The surface this nanobody covers is a helical patch on an HTH dtxR-type domain-containing protein from the Terrabacteria group, where nonpolar side chains lie among charged groups and amides. Every structure and binding outcome described here is computed, with nothing measured at the bench.

Target sequence: MESKKYSESLENYLEAICMHGGINVRSIDLAKQLKVSRASVNKAINTLIEEGLVEKELYGDISLTPKGKEISHKILWKHNLLKSFLINILKVEPEIANEEACGIEHSISDETGRKLEKFMEQLKTE

Starting nanobody: QVQLQESGGGLVQAGGSLRLSCAASGHTSSINTMGWFRQAPGKEREFVGAINLIDDSTSYADSVKDRFTISRDNAKNTVYLEMNNLKPEDTAVYYCAAADLGSTSPGNRFFYVYWGQGTQVTVSS

Numbering runs sequentially along each chain, without an antibody scheme. The binder starts out engaging through its CDR3 loop. Its Leu101 rests on target Leu76, Trp77 and Asn80, while its residues 110 to 114 reach from target Lys83 and Asn88 across to Met120 and Leu123. Each design is compared with the parent sequence, the best one so far.

Is there any binding benefit from p.Asn108Gln + p.Phe110Glu + p.Phe111Leu? None: the set is a predicted liability. In the parent, binder Asn108 hydrogen-bonds to the target's Met120 backbone, and the phenylalanines cover target Leu81, Ile89, Met120 and Leu123. The variant cannot be placed reliably. Lost nonpolar coverage may be responsible, but no single replacement can be blamed.

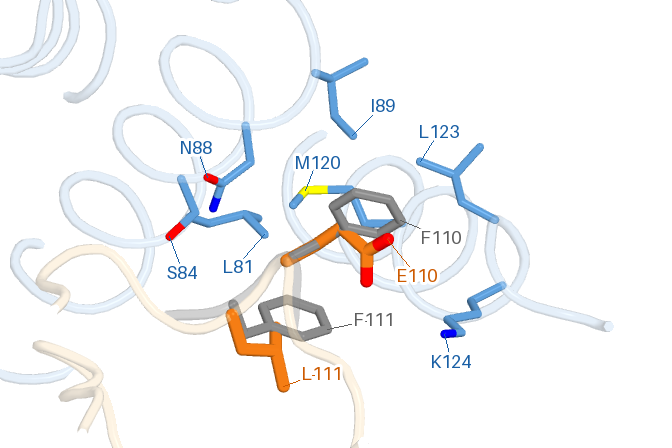
p.Phe111Leu and p.Phe110Glu overlaid on the earlier pose, with old side chains gray, new ones orange and target residues, including Leu81, Ile89 and Met120, blue. Here and below, any dashes link polar atoms that lie close in one sampled model; a bond that most other predictions lack is treated as absent in the text.

What verdict does p.Phe110Leu earn? Favourable: predicted binding goes up, and this becomes the parent sequence. Leucine keeps the backbone hydrogen bond to target Asn88 but gives up the ring's packing against Ile89 and Leu123. Elsewhere, binder His27 meets target Met19, binder Thr104 takes over from Ser105 in bonding to target Glu121, and binder Asp100 loses its salt bridge to target Lys83. The smaller side chain may let the loop settle differently.

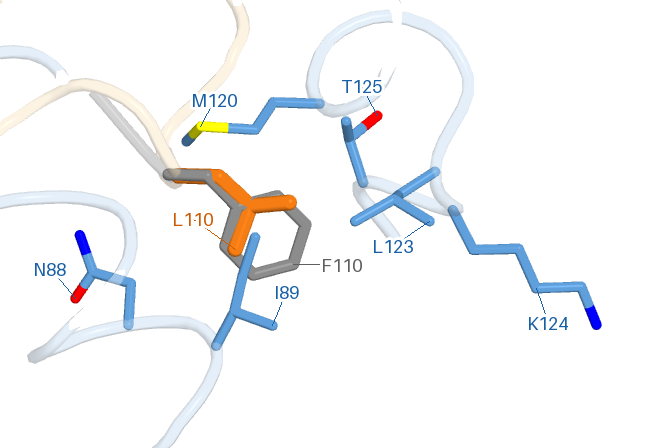
p.Phe110Leu beside target Asn88, Ile89 and Leu123.

With p.Tyr112Ser, does the binder become less sticky? Yes, far less in the prediction. Binder Tyr112 bonds to target Asn88 through its backbone, which serine could also do, yet no dependable pose emerges. The ring may help hold CDR3 in shape.

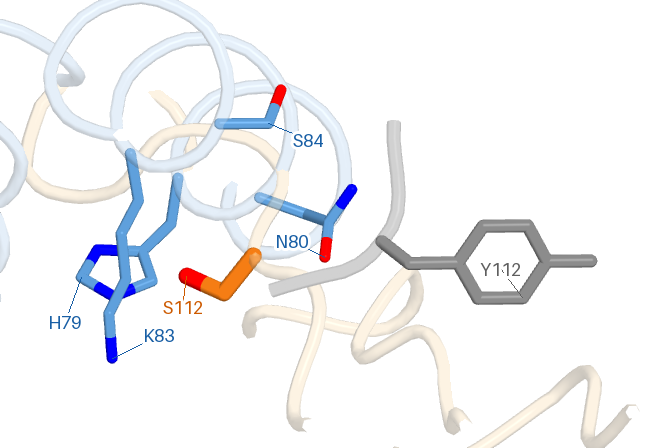
p.Tyr112Ser overlaid on the earlier pose, near target Asn80, Lys83 and Ser84.

Does p.Val113Asn damage the interface? Yes, modelled binding suffers badly. Binder Val113 nestles against target Asn80, Lys83 and Ser84, whereas the asparagine variant has no clear placement. Those neighbours are polar, but a compact nonpolar side chain probably fits their carbon atoms better than an amide does.

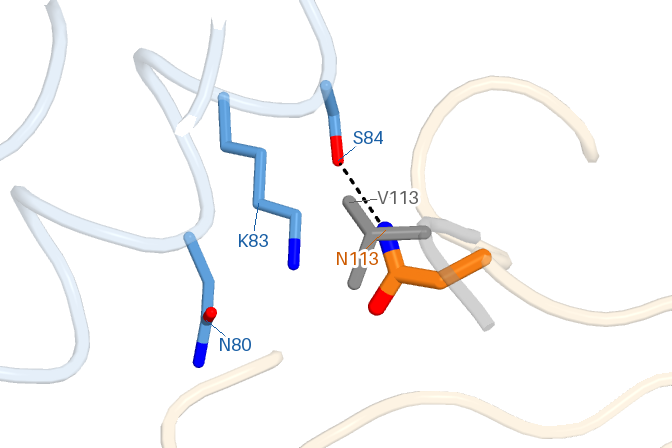
p.Val113Asn beside target Asn80, Lys83 and Ser84.

Does binding gain anything from p.Thr33Ala + p.Asp100Glu + p.Val113Thr? No, it is predicted to weaken. Binder Thr33, in CDR1, has no lasting target contact, while Asp100 touches target Asn80 and bonds to it through the backbone. The new pose is uncertain. Adding polarity at binder position 113 may again hurt, though this design cannot isolate that.

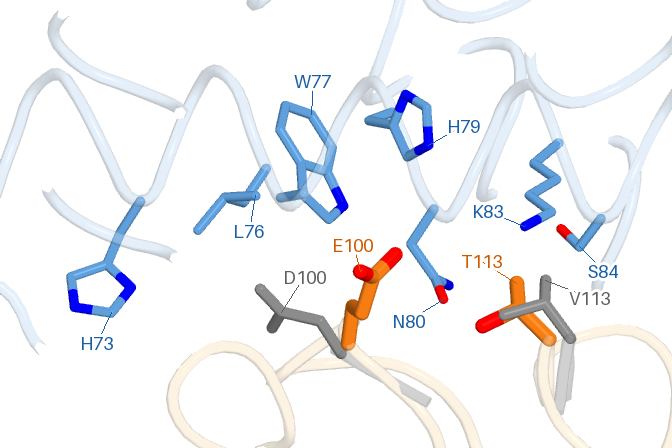
p.Asp100Glu and p.Val113Thr overlaid on the earlier pose, near target Asn80, Lys83 and Ser84.

What is the verdict on p.Gly102Ser + p.Phe111Arg? Strongly unfavourable: computed binding falls steeply. Binder Gly102 only grazes target Trp77 and Glu117, but binder Phe111 lies against target Leu81, Glu117, Met120 and Glu121. The glutamates might seem to invite arginine, yet no convincing complex forms, perhaps because the leucine and methionine need a nonpolar partner.

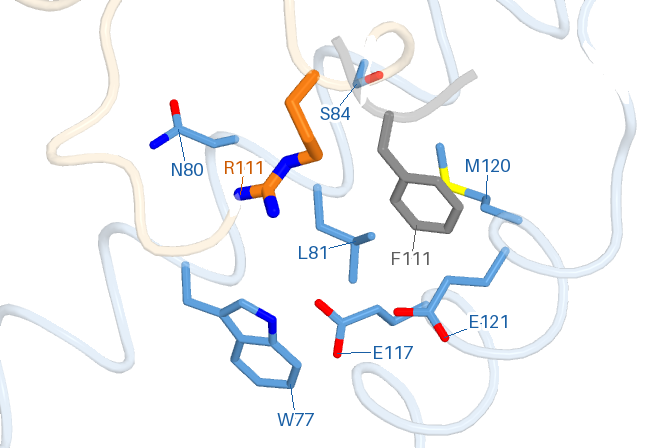
p.Phe111Arg among target Leu81, Glu117, Met120 and Glu121.

Does p.Asp100Thr loosen the binder's hold? Yes, the predicted hold is weaker. Threonine still touches and hydrogen-bonds to target Asn80. However, binder Phe111 loses its backbone bond to that residue, and binder Thr104 stops packing against target Glu121, suggesting a cost paid elsewhere in the loop.

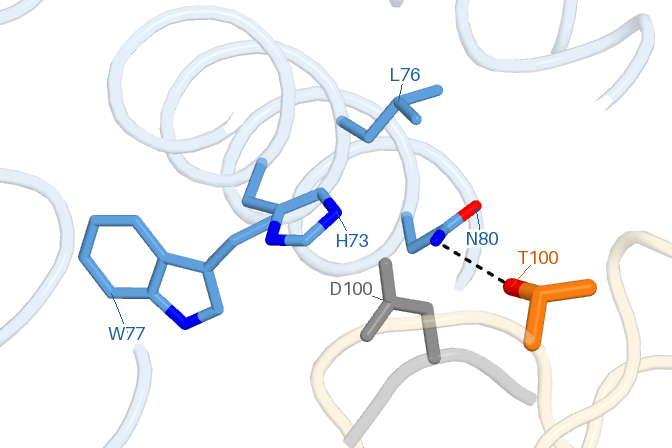
p.Asp100Thr beside target Leu76, Trp77 and Asn80.

Would p.Asp100Glu + p.Ser103Leu harm the interface? No, binding is expected to benefit, and both replacements join the parent sequence. Binder Glu100, one carbon longer than aspartate, forms a salt bridge with target Lys83. Binder position 103 loses its hydrogen bond to target Glu117, and neighbouring Thr104 loses its hydrogen bonds too, while binder Leu101 gains packing against target Asn80 and Leu81. The salt bridge is a plausible explanation, but the credit belongs to the pair.

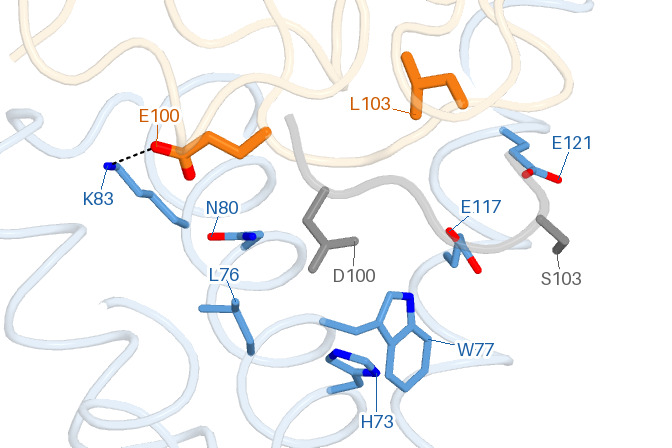
p.Asp100Glu and p.Ser103Leu with target Asn80, Lys83 and Glu117.

Any benefit from p.Leu110Tyr + p.Tyr112Val + p.Tyr114Trp? None: together they are a large predicted liability. In the parent, binder Leu110 now touches target Ile89 and Leu123, the backbones of binder residues 110 and 112 bond to target Asn88, and binder Tyr114 bonds to target Lys83. Resizing these side chains may disturb the whole stretch, though the variant's pose is too uncertain to tell.

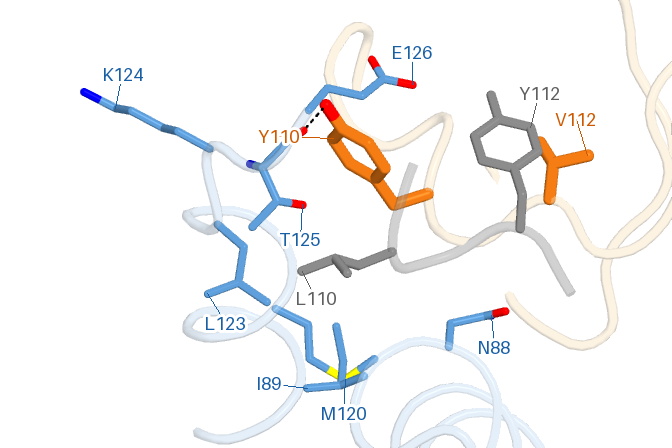
p.Leu110Tyr and p.Tyr112Val near target Asn88, Ile89 and Leu123.

How should we judge p.Phe111His + p.Tyr114Arg? Very unfavourably: modelled binding drops sharply, with no trustworthy pose. Histidine offers target Met120 a smaller, more polar ring, and arginine puts a positive charge where tyrosine bonded to the positive target Lys83. Either could contribute.

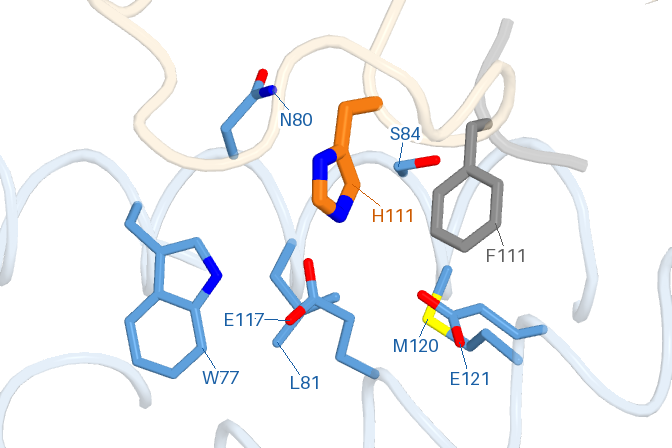
p.Phe111His among target Leu81, Glu117, Met120 and Glu121.

Is the binder less sticky with p.Phe111Asn + p.Val113Ile? Yes, much less so by prediction. Asparagine removes the ring lying on target Glu117, Met120 and Glu121, while isoleucine adds bulk where valine meets target Ser84 and Ile87. The new contacts cannot be resolved, so ring loss is only a suspect.

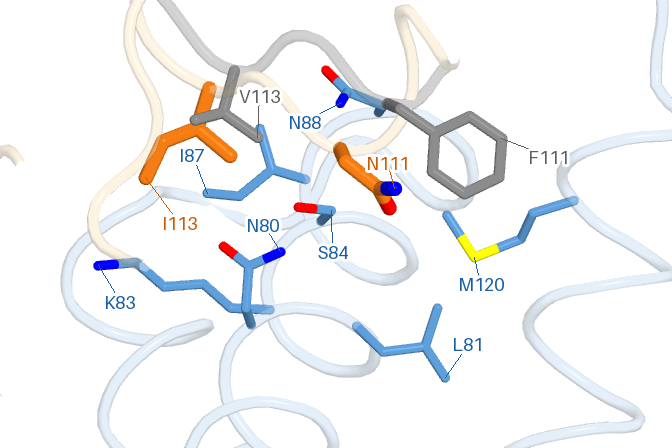
p.Phe111Asn and p.Val113Ile near target Ser84, Ile87 and Met120.

Does the interface suffer from p.Asn108Glu? Yes, predicted binding suffers greatly, and the binder finds no settled placement. Its Asn108 hydrogen-bonds to the backbone of target Met120. An amide can donate a hydrogen to a backbone carbonyl and a carboxylate cannot, which may be part of the cost.

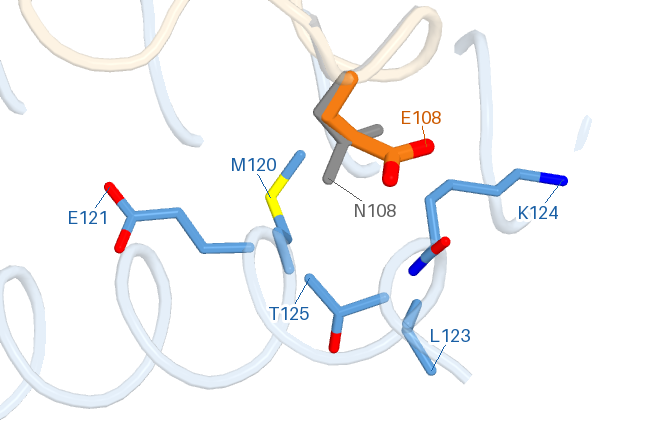
p.Asn108Glu overlaid on the earlier pose, near target Met120, Glu121 and Lys124.

Is anything gained with p.Asn108Tyr + p.Tyr112Lys + p.Tyr114Phe? No, the computed loss is large. The binder gives up the amide that bonds to target Met120, the ring at its own position 112, and the hydroxyl that presumably bonds to target Lys83. Without a reliable pose, what replaces those interactions is unknown.

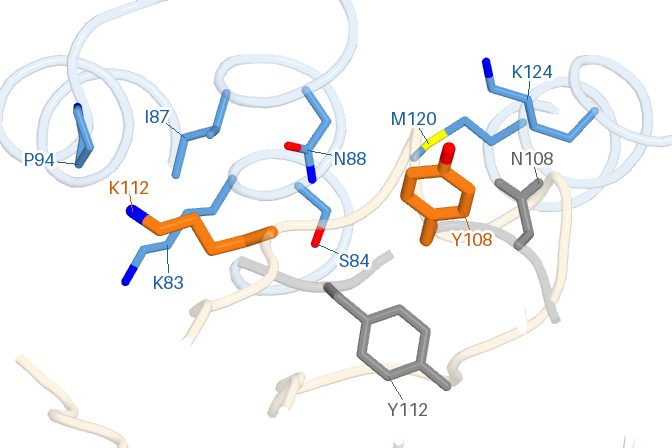
p.Asn108Tyr and p.Tyr112Lys overlaid on the earlier pose, near target Asn88, Met120 and Lys124.

What verdict goes to p.Ile54Ser? Favourable: predicted binding rises, and the parent sequence takes the serine. This CDR2 position makes no steady target contact before or after. Binder Leu101 trades packing against target Asn80 and Leu81 for contact with Leu76 and a backbone bond to Asn80, and binder Leu103 now touches that asparagine too. The effect appears indirect, and the contacts do not reveal its cause.

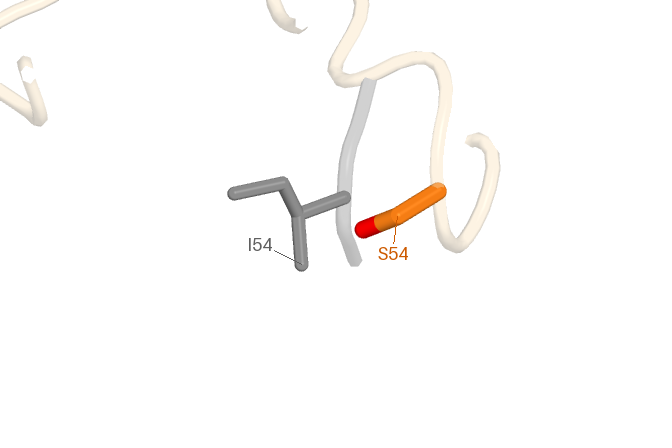
p.Ile54Ser, with no target residue close enough to draw.

Does p.Ser29Ala + p.Asn108Arg + p.Tyr114Glu make the binder less sticky? Yes, far less in the model. Binder position 29 still just brushes target Met19, but the pose shifts. Binder Arg108 bonds to the backbones of target Met120, Glu121 and Leu123 and forms a salt bridge with Glu126, while binder Glu114 loses tyrosine's bond to target Lys83. That loss or the shift may outweigh the gains: extra contacts do not guarantee a better design.

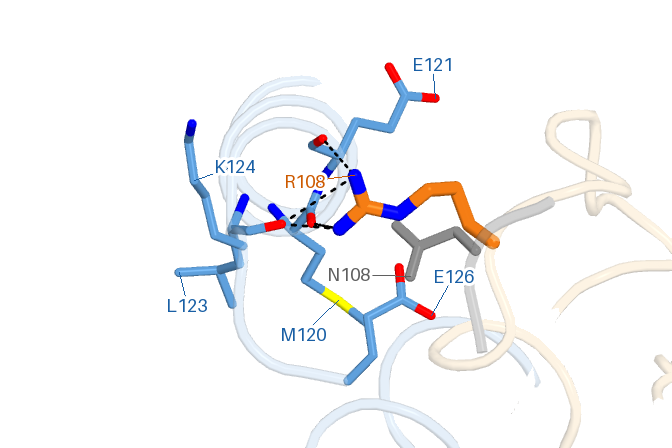
p.Asn108Arg beside target Met120, Glu121, Leu123 and Glu126.

Would p.Phe111Leu alone damage the interface? Yes, binding is expected to suffer severely. The parent's ring spans target Glu117, Met120 and Glu121, and the leucine variant cannot be positioned with confidence. Since leucine is also nonpolar, the site probably needs phenylalanine's size and flat face as well.

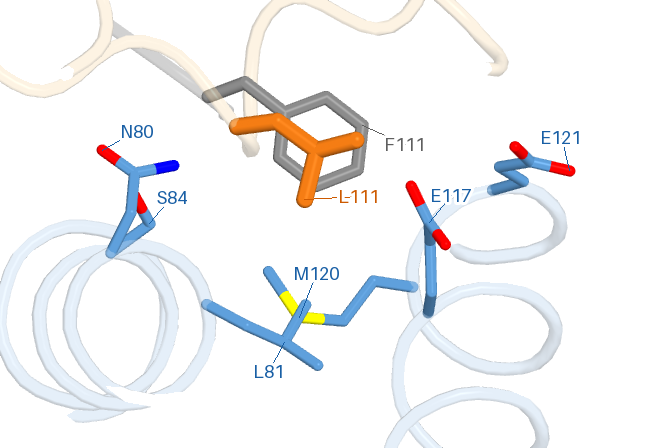
p.Phe111Leu among target Leu81, Glu117, Met120 and Glu121.

Does p.Glu100Trp bring any benefit? None: it is a major predicted liability. Tryptophan keeps contact with target Asn80 and Lys83 and reaches Ile87, but forfeits the salt bridge. Binder Leu101 also loses its backbone bond to target Asn80. Added bulk seems a poor exchange for those polar interactions.

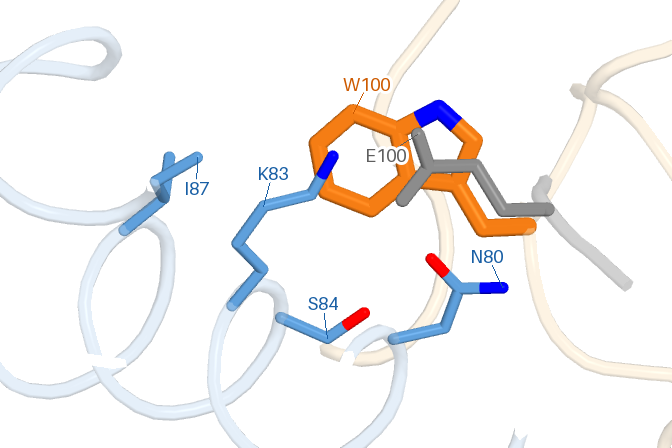
p.Glu100Trp beside target Asn80, Lys83 and Ile87.

How does p.Asp55Ser + p.Ala99Leu + p.Pro106Val fare? Favourably: computed binding goes up, and all three replacements are kept. Binder position 55 lies in CDR2 and the others in CDR3, and none steadily touches the target before or after. Contacts do not explain the gain, though a change in loop shape might.

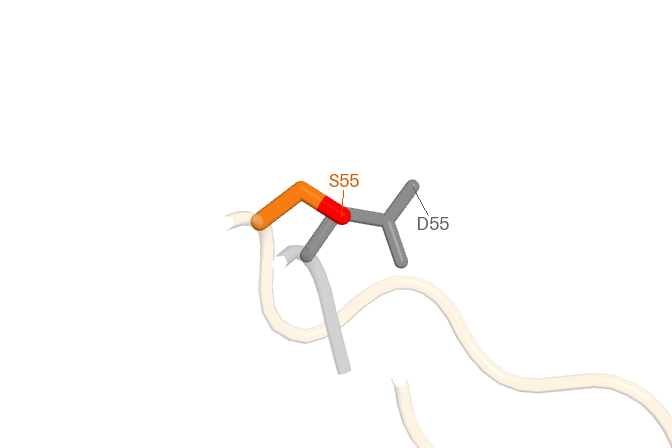
p.Asp55Ser, with no target residue near enough to show.

That design is the best overall, with predicted binding far better than at the start. It carries p.Ile54Ser + p.Asp55Ser + p.Ala99Leu + p.Asp100Glu + p.Ser103Leu + p.Pro106Val + p.Phe110Leu.

Final nanobody: QVQLQESGGGLVQAGGSLRLSCAASGHTSSINTMGWFRQAPGKEREFVGAINLSSDSTSYADSVKDRFTISRDNAKNTVYLEMNNLKPEDTAVYYCAALELGLTSVGNRLFYVYWGQGTQVTVSS

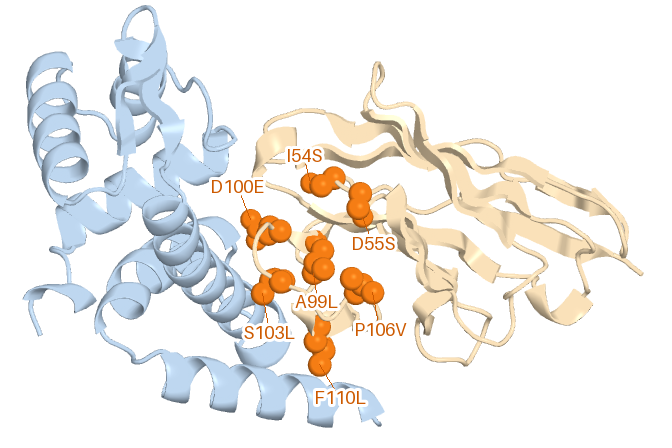
The whole final complex, with the target pale blue, the binder pale orange and side chains that differ from the start as orange spheres.

Against this target, the predictions favour an interface carried by CDR3. They call for phenylalanine at binder position 111, covering target Leu81, Glu117, Met120 and Glu121, with leucine at 110 against target Ile89 and Leu123 and a compact valine at 113 against target Ser84 and Ile87. Binder Leu101 and Leu103 extend the packing to target Leu76, Asn80 and Leu81.

Around that core, they favour binder Glu100 and Tyr114 as partners for target Lys83, although Tyr114 is never replaced alone. They also favour keeping binder Asn108, which ends up against target Lys124, and binder Tyr112, whose backbone joins that of Leu110 in bonding to target Asn88. The changes to avoid in the binder are a smaller or more polar residue at 111, polarity at 113, ring loss at 112, charge at 108 and a bulky aromatic at 100. With those positions preserved, the predictions leave room for gains at loop residues that do not touch the target.